The starting design was a nanobody (VHH) modelled against an IPT/TIG domain-containing protein from an Acidobacteriota bacterium. All structures and binding outcomes were estimated computationally, and none was measured. Both chains are numbered sequentially, without an antibody numbering scheme.

Target: MRFTGLPLAIVLTVGCGAGNHDPKTTFGTSFTPPALMELSPHTVPVNSVPFTMTVMGANFRADAVVFWNDIPQSTRFISSTQLQVVLTDADLMQFGLAHVFVRTGGQNSNTINFDVTAQ

Starting design: QVQLQESGGGLVQAGGSLRLSCAASGSISDDYMVTWYRQAPGKQREWVATMFGDGRTFYASSVEGRFTLSRDNAKNTVYLQMNSLKPEDTAVYYCNLFQGLRQYWGQGTQVTVSS

Here is the predicted structure of the unmutated complex.
């Protein structure tokens, strides 16, 4: 029995980015969503000073942004497997689990929790 | 070396509008991120809105639909247009700039919304 279906090719114009046509492909049909694998560190005490966190994963593109409790963070693209993120005093002033994910290429990764400990 | 100056705060009646400015002096690259925070007396600092150098914008749910980010890159300035202001919007508004891994803060501008 032969498989005859082809993946649906979706051609989208770039939305809010005055970005014109993004020739990067048929959106949503031929690229792999990002995966978030590790945060380093993955825990600090509440009210720690600002620091740079390393984010390890897969399929990061140069437009990657890390979200911390749904708040976008300053994100530096290092490679398709590594980002650097600066966490601020505002991010660290409440203890508890912070939900971290990466958005790149219009897609979100899985979520990993960062533990801001009570001290 | 970058310095930020907020302006445009003041006293306004509920339902009114203000436009805040965050003007940066010095050399600014295209990969910046500007964030507005606010802090009311006795409360923790609250995220309001973020604009990236590529024009993407994000808003806190409490202000979405009422506040709008815009910019003038020739003036190195980001604007926060605040419409339909409520007494709950009363706070000192701070802008924060990330450029690469460097962070810069302004001194804040007071917004007071009276009934």
């Amino acid at each position: 029995m032969r498989f005859t279906g082809l993946p649906l090719a979706i051609v989208l114009t770039v939305g809010c980015g005055a970005g014109n046509h993004d020739p990067k492909t048929t959106f949503g049909t031929s690229f792999t969503p990002p995966a978030l694998m590790e945060l380093s560190p993955h825990t600090v005490p509440v009210n720690s000073v600002p620091f740079t966190m390393t984010v390890m994963g897969a399929n990061f593109r140069a437009d990657a942004v890390v979200f911390w409790n749904d708040i976008p963070q300053s994100t530096r693209f290092i490679s398709s497997t590594q980002l650097q993120v600066v966490l601020t005093d505002a991010d660290l002033m409440q203890f508890g689990l912070a939900h971290v994910f990466v958005r790149t290429g219009g897609q979100n990764s899985n979520t990993i929790n960062f533990d801001v400990t009570a001290q | 070396q970058v310095q930020l100056q907020e302006s445009g705060g003041g006293l306004v009646q509920a339902g009114g509008s203000l436009r805040l400015s965050c003007a940066a002096s010095g050399s600014i690259s295209d990969d910046y991120m500007v964030t507005w925070y606010r802090q009311a007396p006795g409360k923790q600092r609250e995220w309001v809105a973020t604009m990236f150098g590529d024009g993407r914008t994000f808003y806190a749910s409490s202000v979405e639909g009422r506040f709008t980010l815009s910019r003038d890159n020739a003036k190195n300035t980001v604007y926060l247009q605040m419409n339909s202001l409520k007494p709950e919007d009363t706070a000192v508004y701070y802008c924060n700039l990330f450029q690469g891994l460097r962070q810069y803060w302004g001194q804040g501008t007071q917004v007071t919304v009276s009934s």

The binder's framework Trp47 and CDR2 residues Thr50, Phe52 and Phe58 gathered around a target loop at Pro72, with CDR1 Met33 against target Gln73 and Ser74. CDR3 Phe98 and Leu101 covered the target strand at Val86, and framework Gln44 hydrogen-bonded to target Gln94. Each variant was compared with the reference, meaning the best design up to that point.

F98L replaced the CDR3 ring lying against target Ser74, Val86 and Thr88. The probable result was a large improvement in binding, and the variant became the reference. Leu98 kept Val86 and Thr88, while binder Leu101 gained target Phe51. The smaller side chain may have let CDR3 settle more closely.

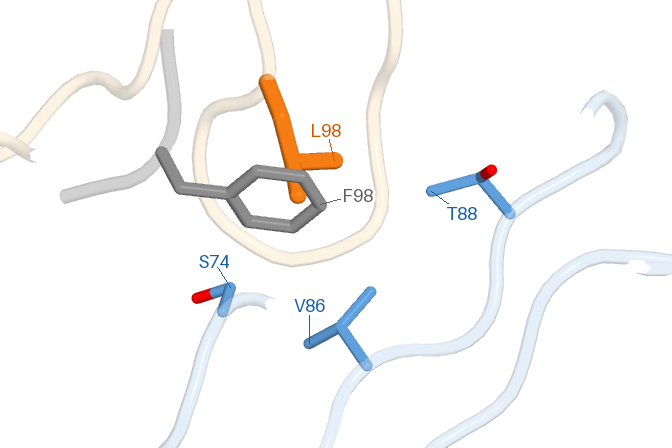
F98L beside target Ser74, Val86 and Thr88, with the old side chain gray, the new one orange and target residues blue. Only one of the repeated predictions is pictured each time, with dashes for its possible hydrogen bonds; the description keeps to bonds found in a majority of the models.

Q103S shortened a CDR3 residue that touched target Thr88 and hydrogen-bonded to Asp89. It was flagged as a possible affinity gain and carried forward. Ser103 retained the hydrogen bond, and framework Trp105 now bonded to Asp89 and rested on target Ala90, perhaps because serine left it room.

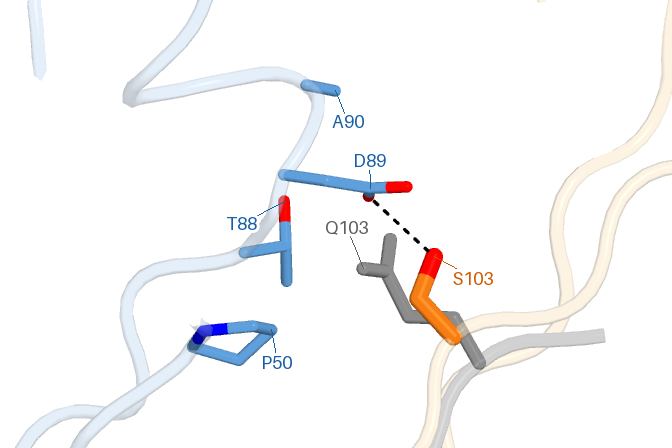
Q103S with target Pro50, Thr88, Asp89 and Ala90.

M33N, R56I and L98Y were combined. Met33 had touched target Ser74, CDR2 Arg56 had hydrogen-bonded to the backbone of target Asp63, and Leu98 had covered Val86 and Thr88. The variant probably bound far worse. No reliable pose emerged. Isoleucine cannot make arginine's hydrogen bond and tyrosine restored bulk at 98, but their effects could not be separated.

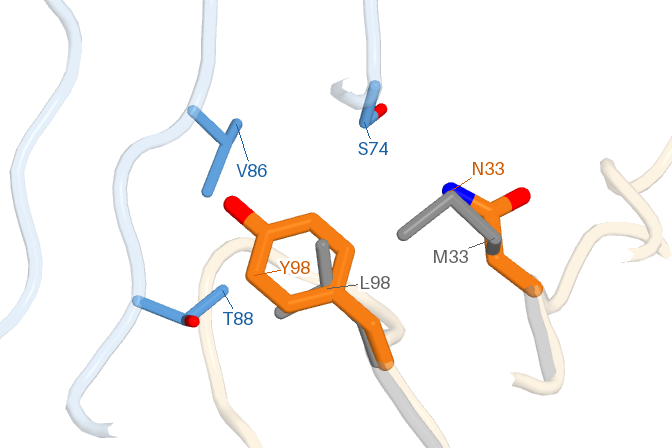
M33N and L98Y overlaid on the reference pose, near target Ser74, Val86 and Thr88.

F58A removed the CDR2 ring from target Phe67 and Pro72. Modelled in complex, this variant seemed a much weaker binder. Ala58 only grazed Pro72, and binder Thr50 lost it too, suggesting that the ring both covered this hydrophobic patch and held its neighbour in place.

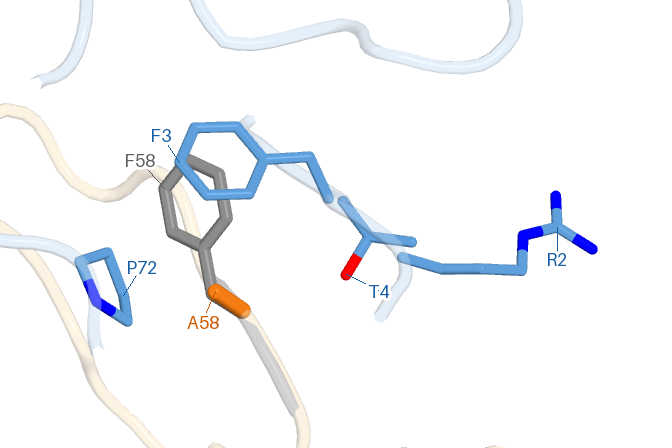
F58A with the reference binder overlaid on the variant's pose, near target Arg2, Phe3, Thr4 and Pro72.

L101P changed the CDR3 leucine resting on target Phe51 and Val86. It was predicted to be strongly affinity-reducing. Pro101 merely brushed target Pro50 and Val86, and its rigid backbone, lacking an amide hydrogen, may have distorted the loop.

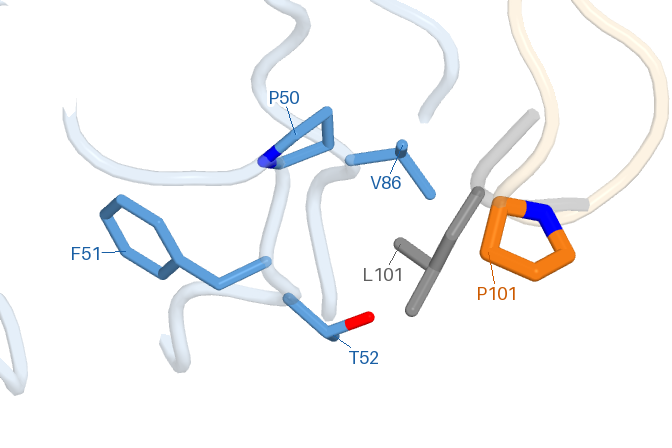
L101P with target Pro50, Phe51, Thr52 and Val86.

L98I, G100K and S103G altered CDR3 together. Leu98 had contacted target Val86 and Thr88, Gly100 had skimmed Val86, and Ser103 had bonded to Asp89. A large impairment of binding was probable. Ile98 kept only Thr88, Lys100 and Gly103 made no lasting contact, and Leu101 lost target Phe51. The loop apparently loosened, though no single mutation could be blamed.

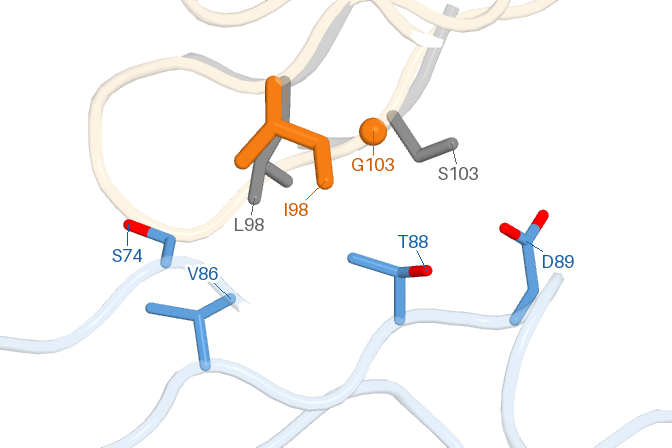
L98I and S103G with target Ser74, Val86, Thr88 and Asp89.

S29F, M33D and L98Q came next. CDR1 Ser29 had no stable contact, Met33 lay against target Ser74, and Leu98 against Val86 and Thr88. The set registered as a possible affinity gain and became the reference. Asp33 hydrogen-bonded to Ser74, Gln98 kept Thr88, and Phe29 stayed off the target. Binder Phe52, Leu101 and Ser103 gained target Ser74, Pro50 and Thr88, respectively. A carboxylate suits a serine hydroxyl, but its contribution was not isolated.

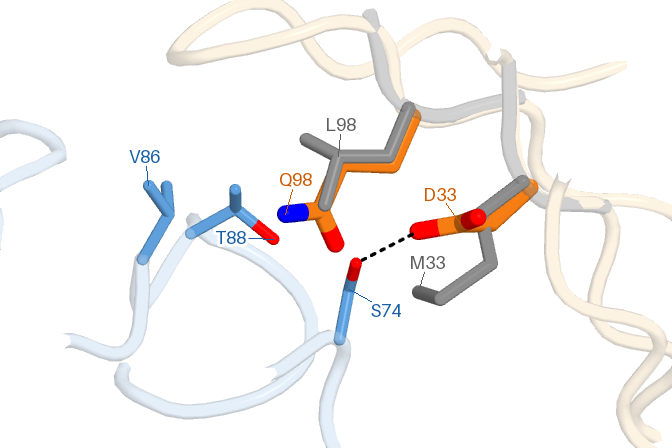
M33D and L98Q with target Ser74, Val86 and Thr88.

F52S replaced the CDR2 ring spanning target Val65, Pro72, Gln73 and Ser74. This variant probably bound far worse. It could not be placed with confidence, presumably because a small polar residue left that surface uncovered.

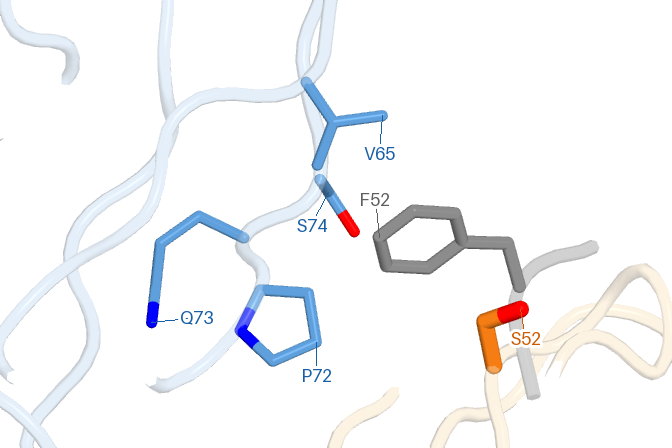
F52S with target Val65, Pro72, Gln73 and Ser74.

F52L exchanged the same ring for an aliphatic side chain. In the model it seemed about as good a binder as the reference, which was retained. Leu52 held target Val65 and Ser74, and binder Gln98 gained a hydrogen bond to the target's Val86 backbone. Hydrophobic bulk therefore appeared more important at 52 than aromaticity.

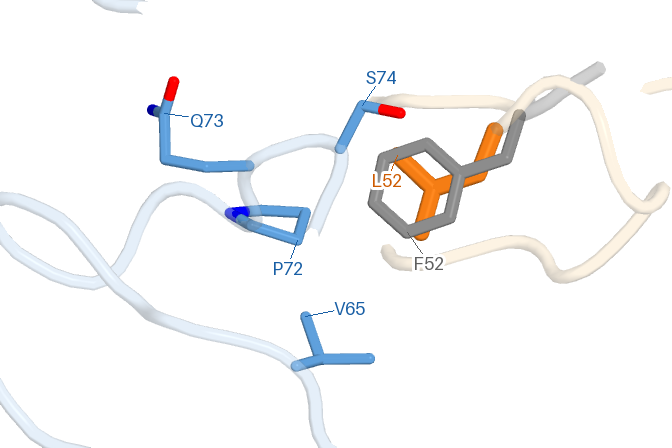
F52L with target Val65, Pro72, Gln73 and Ser74.

R56E, F58L and G100F changed the arginine bonded to the target's Asp63 backbone, the ring on Val65, Phe67 and Pro72, and the glycine beside Val86. Together they were predicted to reduce affinity sharply. No dependable pose was found. A negative charge near Asp63, a smaller residue at 58 or crowding at 100 could each have contributed.

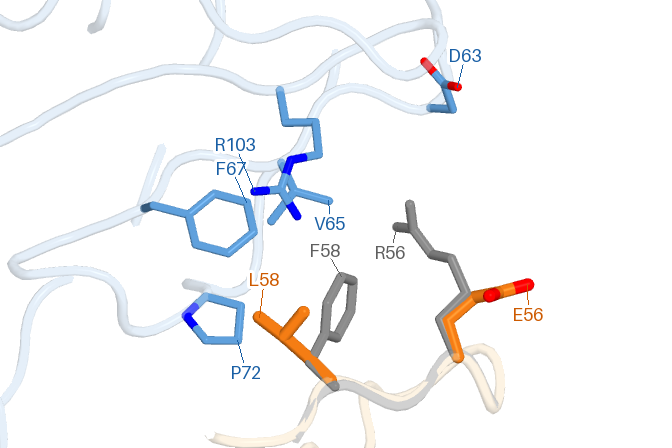
R56E and F58L overlaid on the reference pose, near target Asp63, Val65, Phe67, Pro72 and Arg103.

T50R lengthened a CDR2 residue resting on target Pro72. For binding it was probably a wash, and it was not adopted. Arg50 hydrogen-bonded to the Pro72 backbone and to Gln73, while binder Phe58 lost target Phe67, so new polar contacts may have offset lost packing.

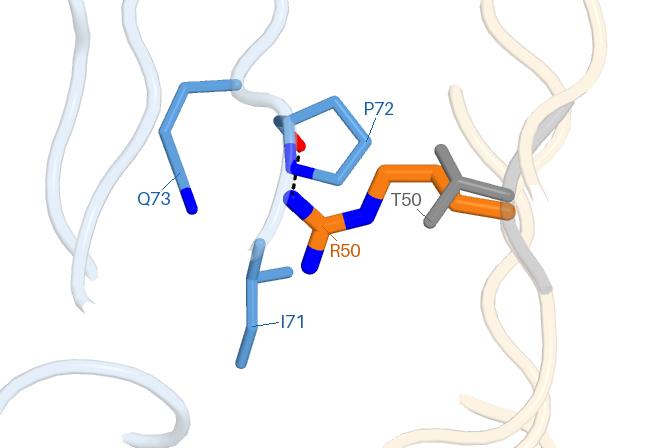
T50R with target Ile71, Pro72 and Gln73.

D33E, T57I and Q98L were made together. Asp33 had bonded to target Ser74, CDR2 Thr57 had no persistent contact, and Gln98 had touched Thr88. The variant was flagged for a possible affinity loss. Glu33 kept the bond, Leu98 regained Val86, and framework Tyr37 reached target Ala90. However, binder Thr50, Phe52 and Ser103 lost target Pro72, Val65 and Thr88, respectively. The longer acid may have displaced the binder, although it was not tested alone.

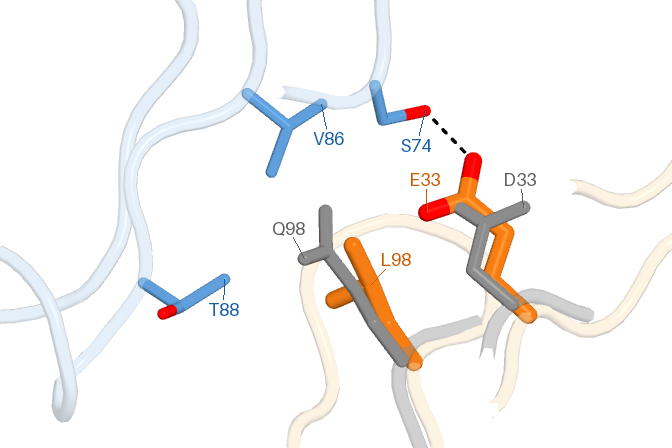
D33E and Q98L with target Ser74, Val86 and Thr88.

L101N put an amide in place of the leucine on target Pro50, Phe51 and Val86. The variant probably bound about equally well, and the reference stood. Asn101 only brushed Pro50, Val86 and Thr88, but binder Gln98 bonded to the Val86 backbone, possibly compensating.

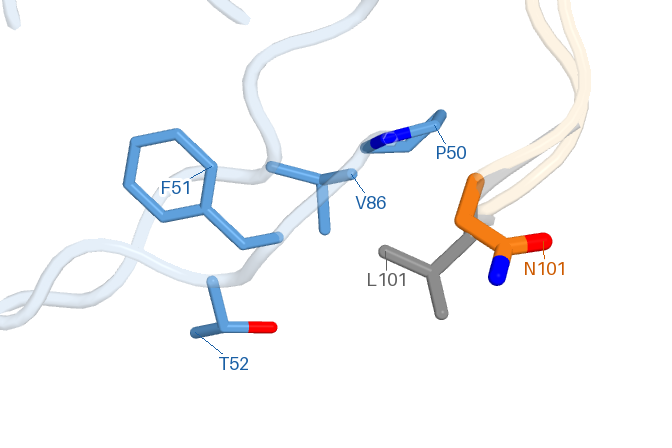
L101N with target Pro50, Phe51, Thr52 and Val86.

L101D placed a charge at the same site. The modelled variant seemed no different as a binder and was not kept. Asp101 made the same glancing contacts, and the Gln98 bond reappeared. Leucine's packing thus looked dispensable in this reference, pointing to backbone restriction as proline's earlier problem.

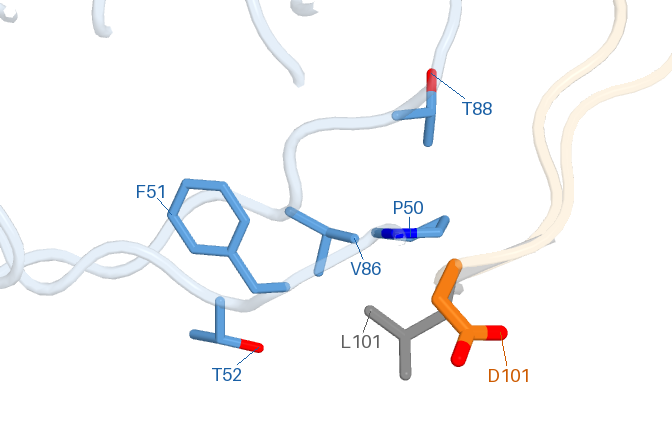
L101D with target Pro50, Phe51, Thr52, Val86 and Thr88.

D33L, R56Y and S103A replaced residues hydrogen-bonded to target Ser74, the Asp63 backbone and Asp89, respectively. The combination was computed to be strongly affinity-reducing. It gave no trustworthy pose, plausibly because several polar anchors were changed at once.

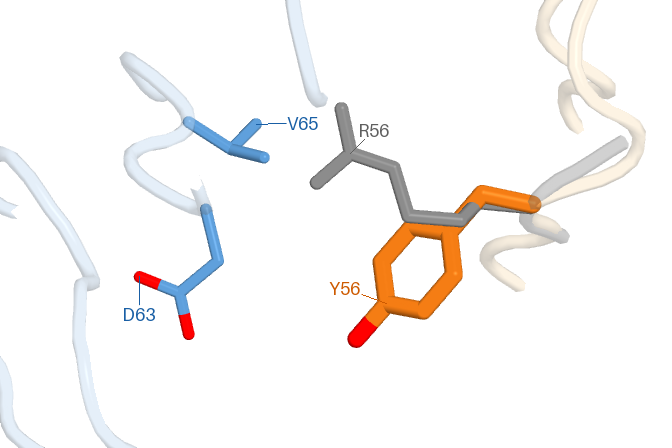
R56Y overlaid on the reference pose, near target Asp63 and Val65.

T50F substituted a ring for the threonine on target Pro72. A large loss of binding was probable. Phe50 still touched Pro72, but binder Phe52 lost Pro72 and Gln73, and Ser103 lost target Thr88. The rigid ring probably crowded a space that flexible arginine could negotiate.

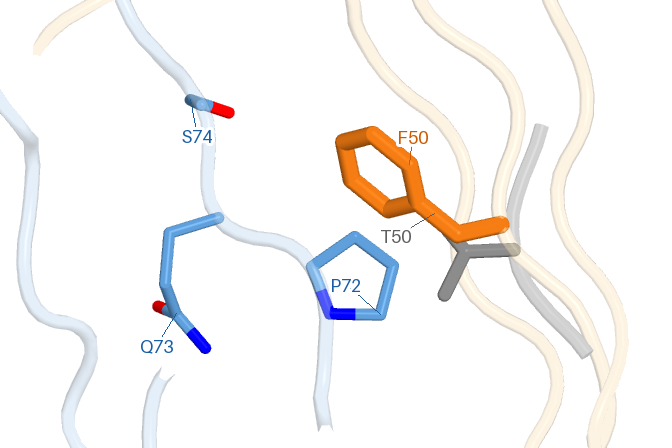
T50F with target Pro72, Gln73 and Ser74.

The best design overall carried S29F, M33D, F98Q and Q103S relative to the start. It had a confidently modelled interface and was predicted to bind far better than the starting design.

Final design: QVQLQESGGGLVQAGGSLRLSCAASGSIFDDYDVTWYRQAPGKQREWVATMFGDGRTFYASSVEGRFTLSRDNAKNTVYLQMNSLKPEDTAVYYCNLQQGLRSYWGQGTQVTVSS

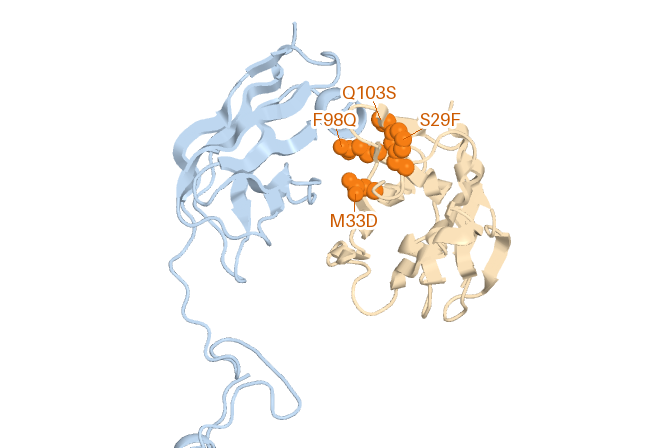
The final complex, with the target pale blue, the binder pale orange and side chains differing from the start as orange spheres.

The predictions favored hydrophobic cover over the target's Val65, Phe67, Ile71 and Pro72, supplied by binder Trp47, Phe58 and either phenylalanine or leucine at 52, with threonine or arginine at 50. Polar anchors surrounded this patch: binder Asp33 to target Ser74, Arg56 to the Asp63 backbone, and a small Ser103 alongside Trp105 to Asp89. Every variant replacing Arg56 lost its pose, though each carried other mutations. Near target Val86 and Thr88, leucine was favored over phenylalanine at binder position 98, and glutamine served in the best design, while 101 accepted leucine, asparagine or aspartate. The predictions disfavored small residues at 52 or 58, phenylalanine at 50 and proline at 101.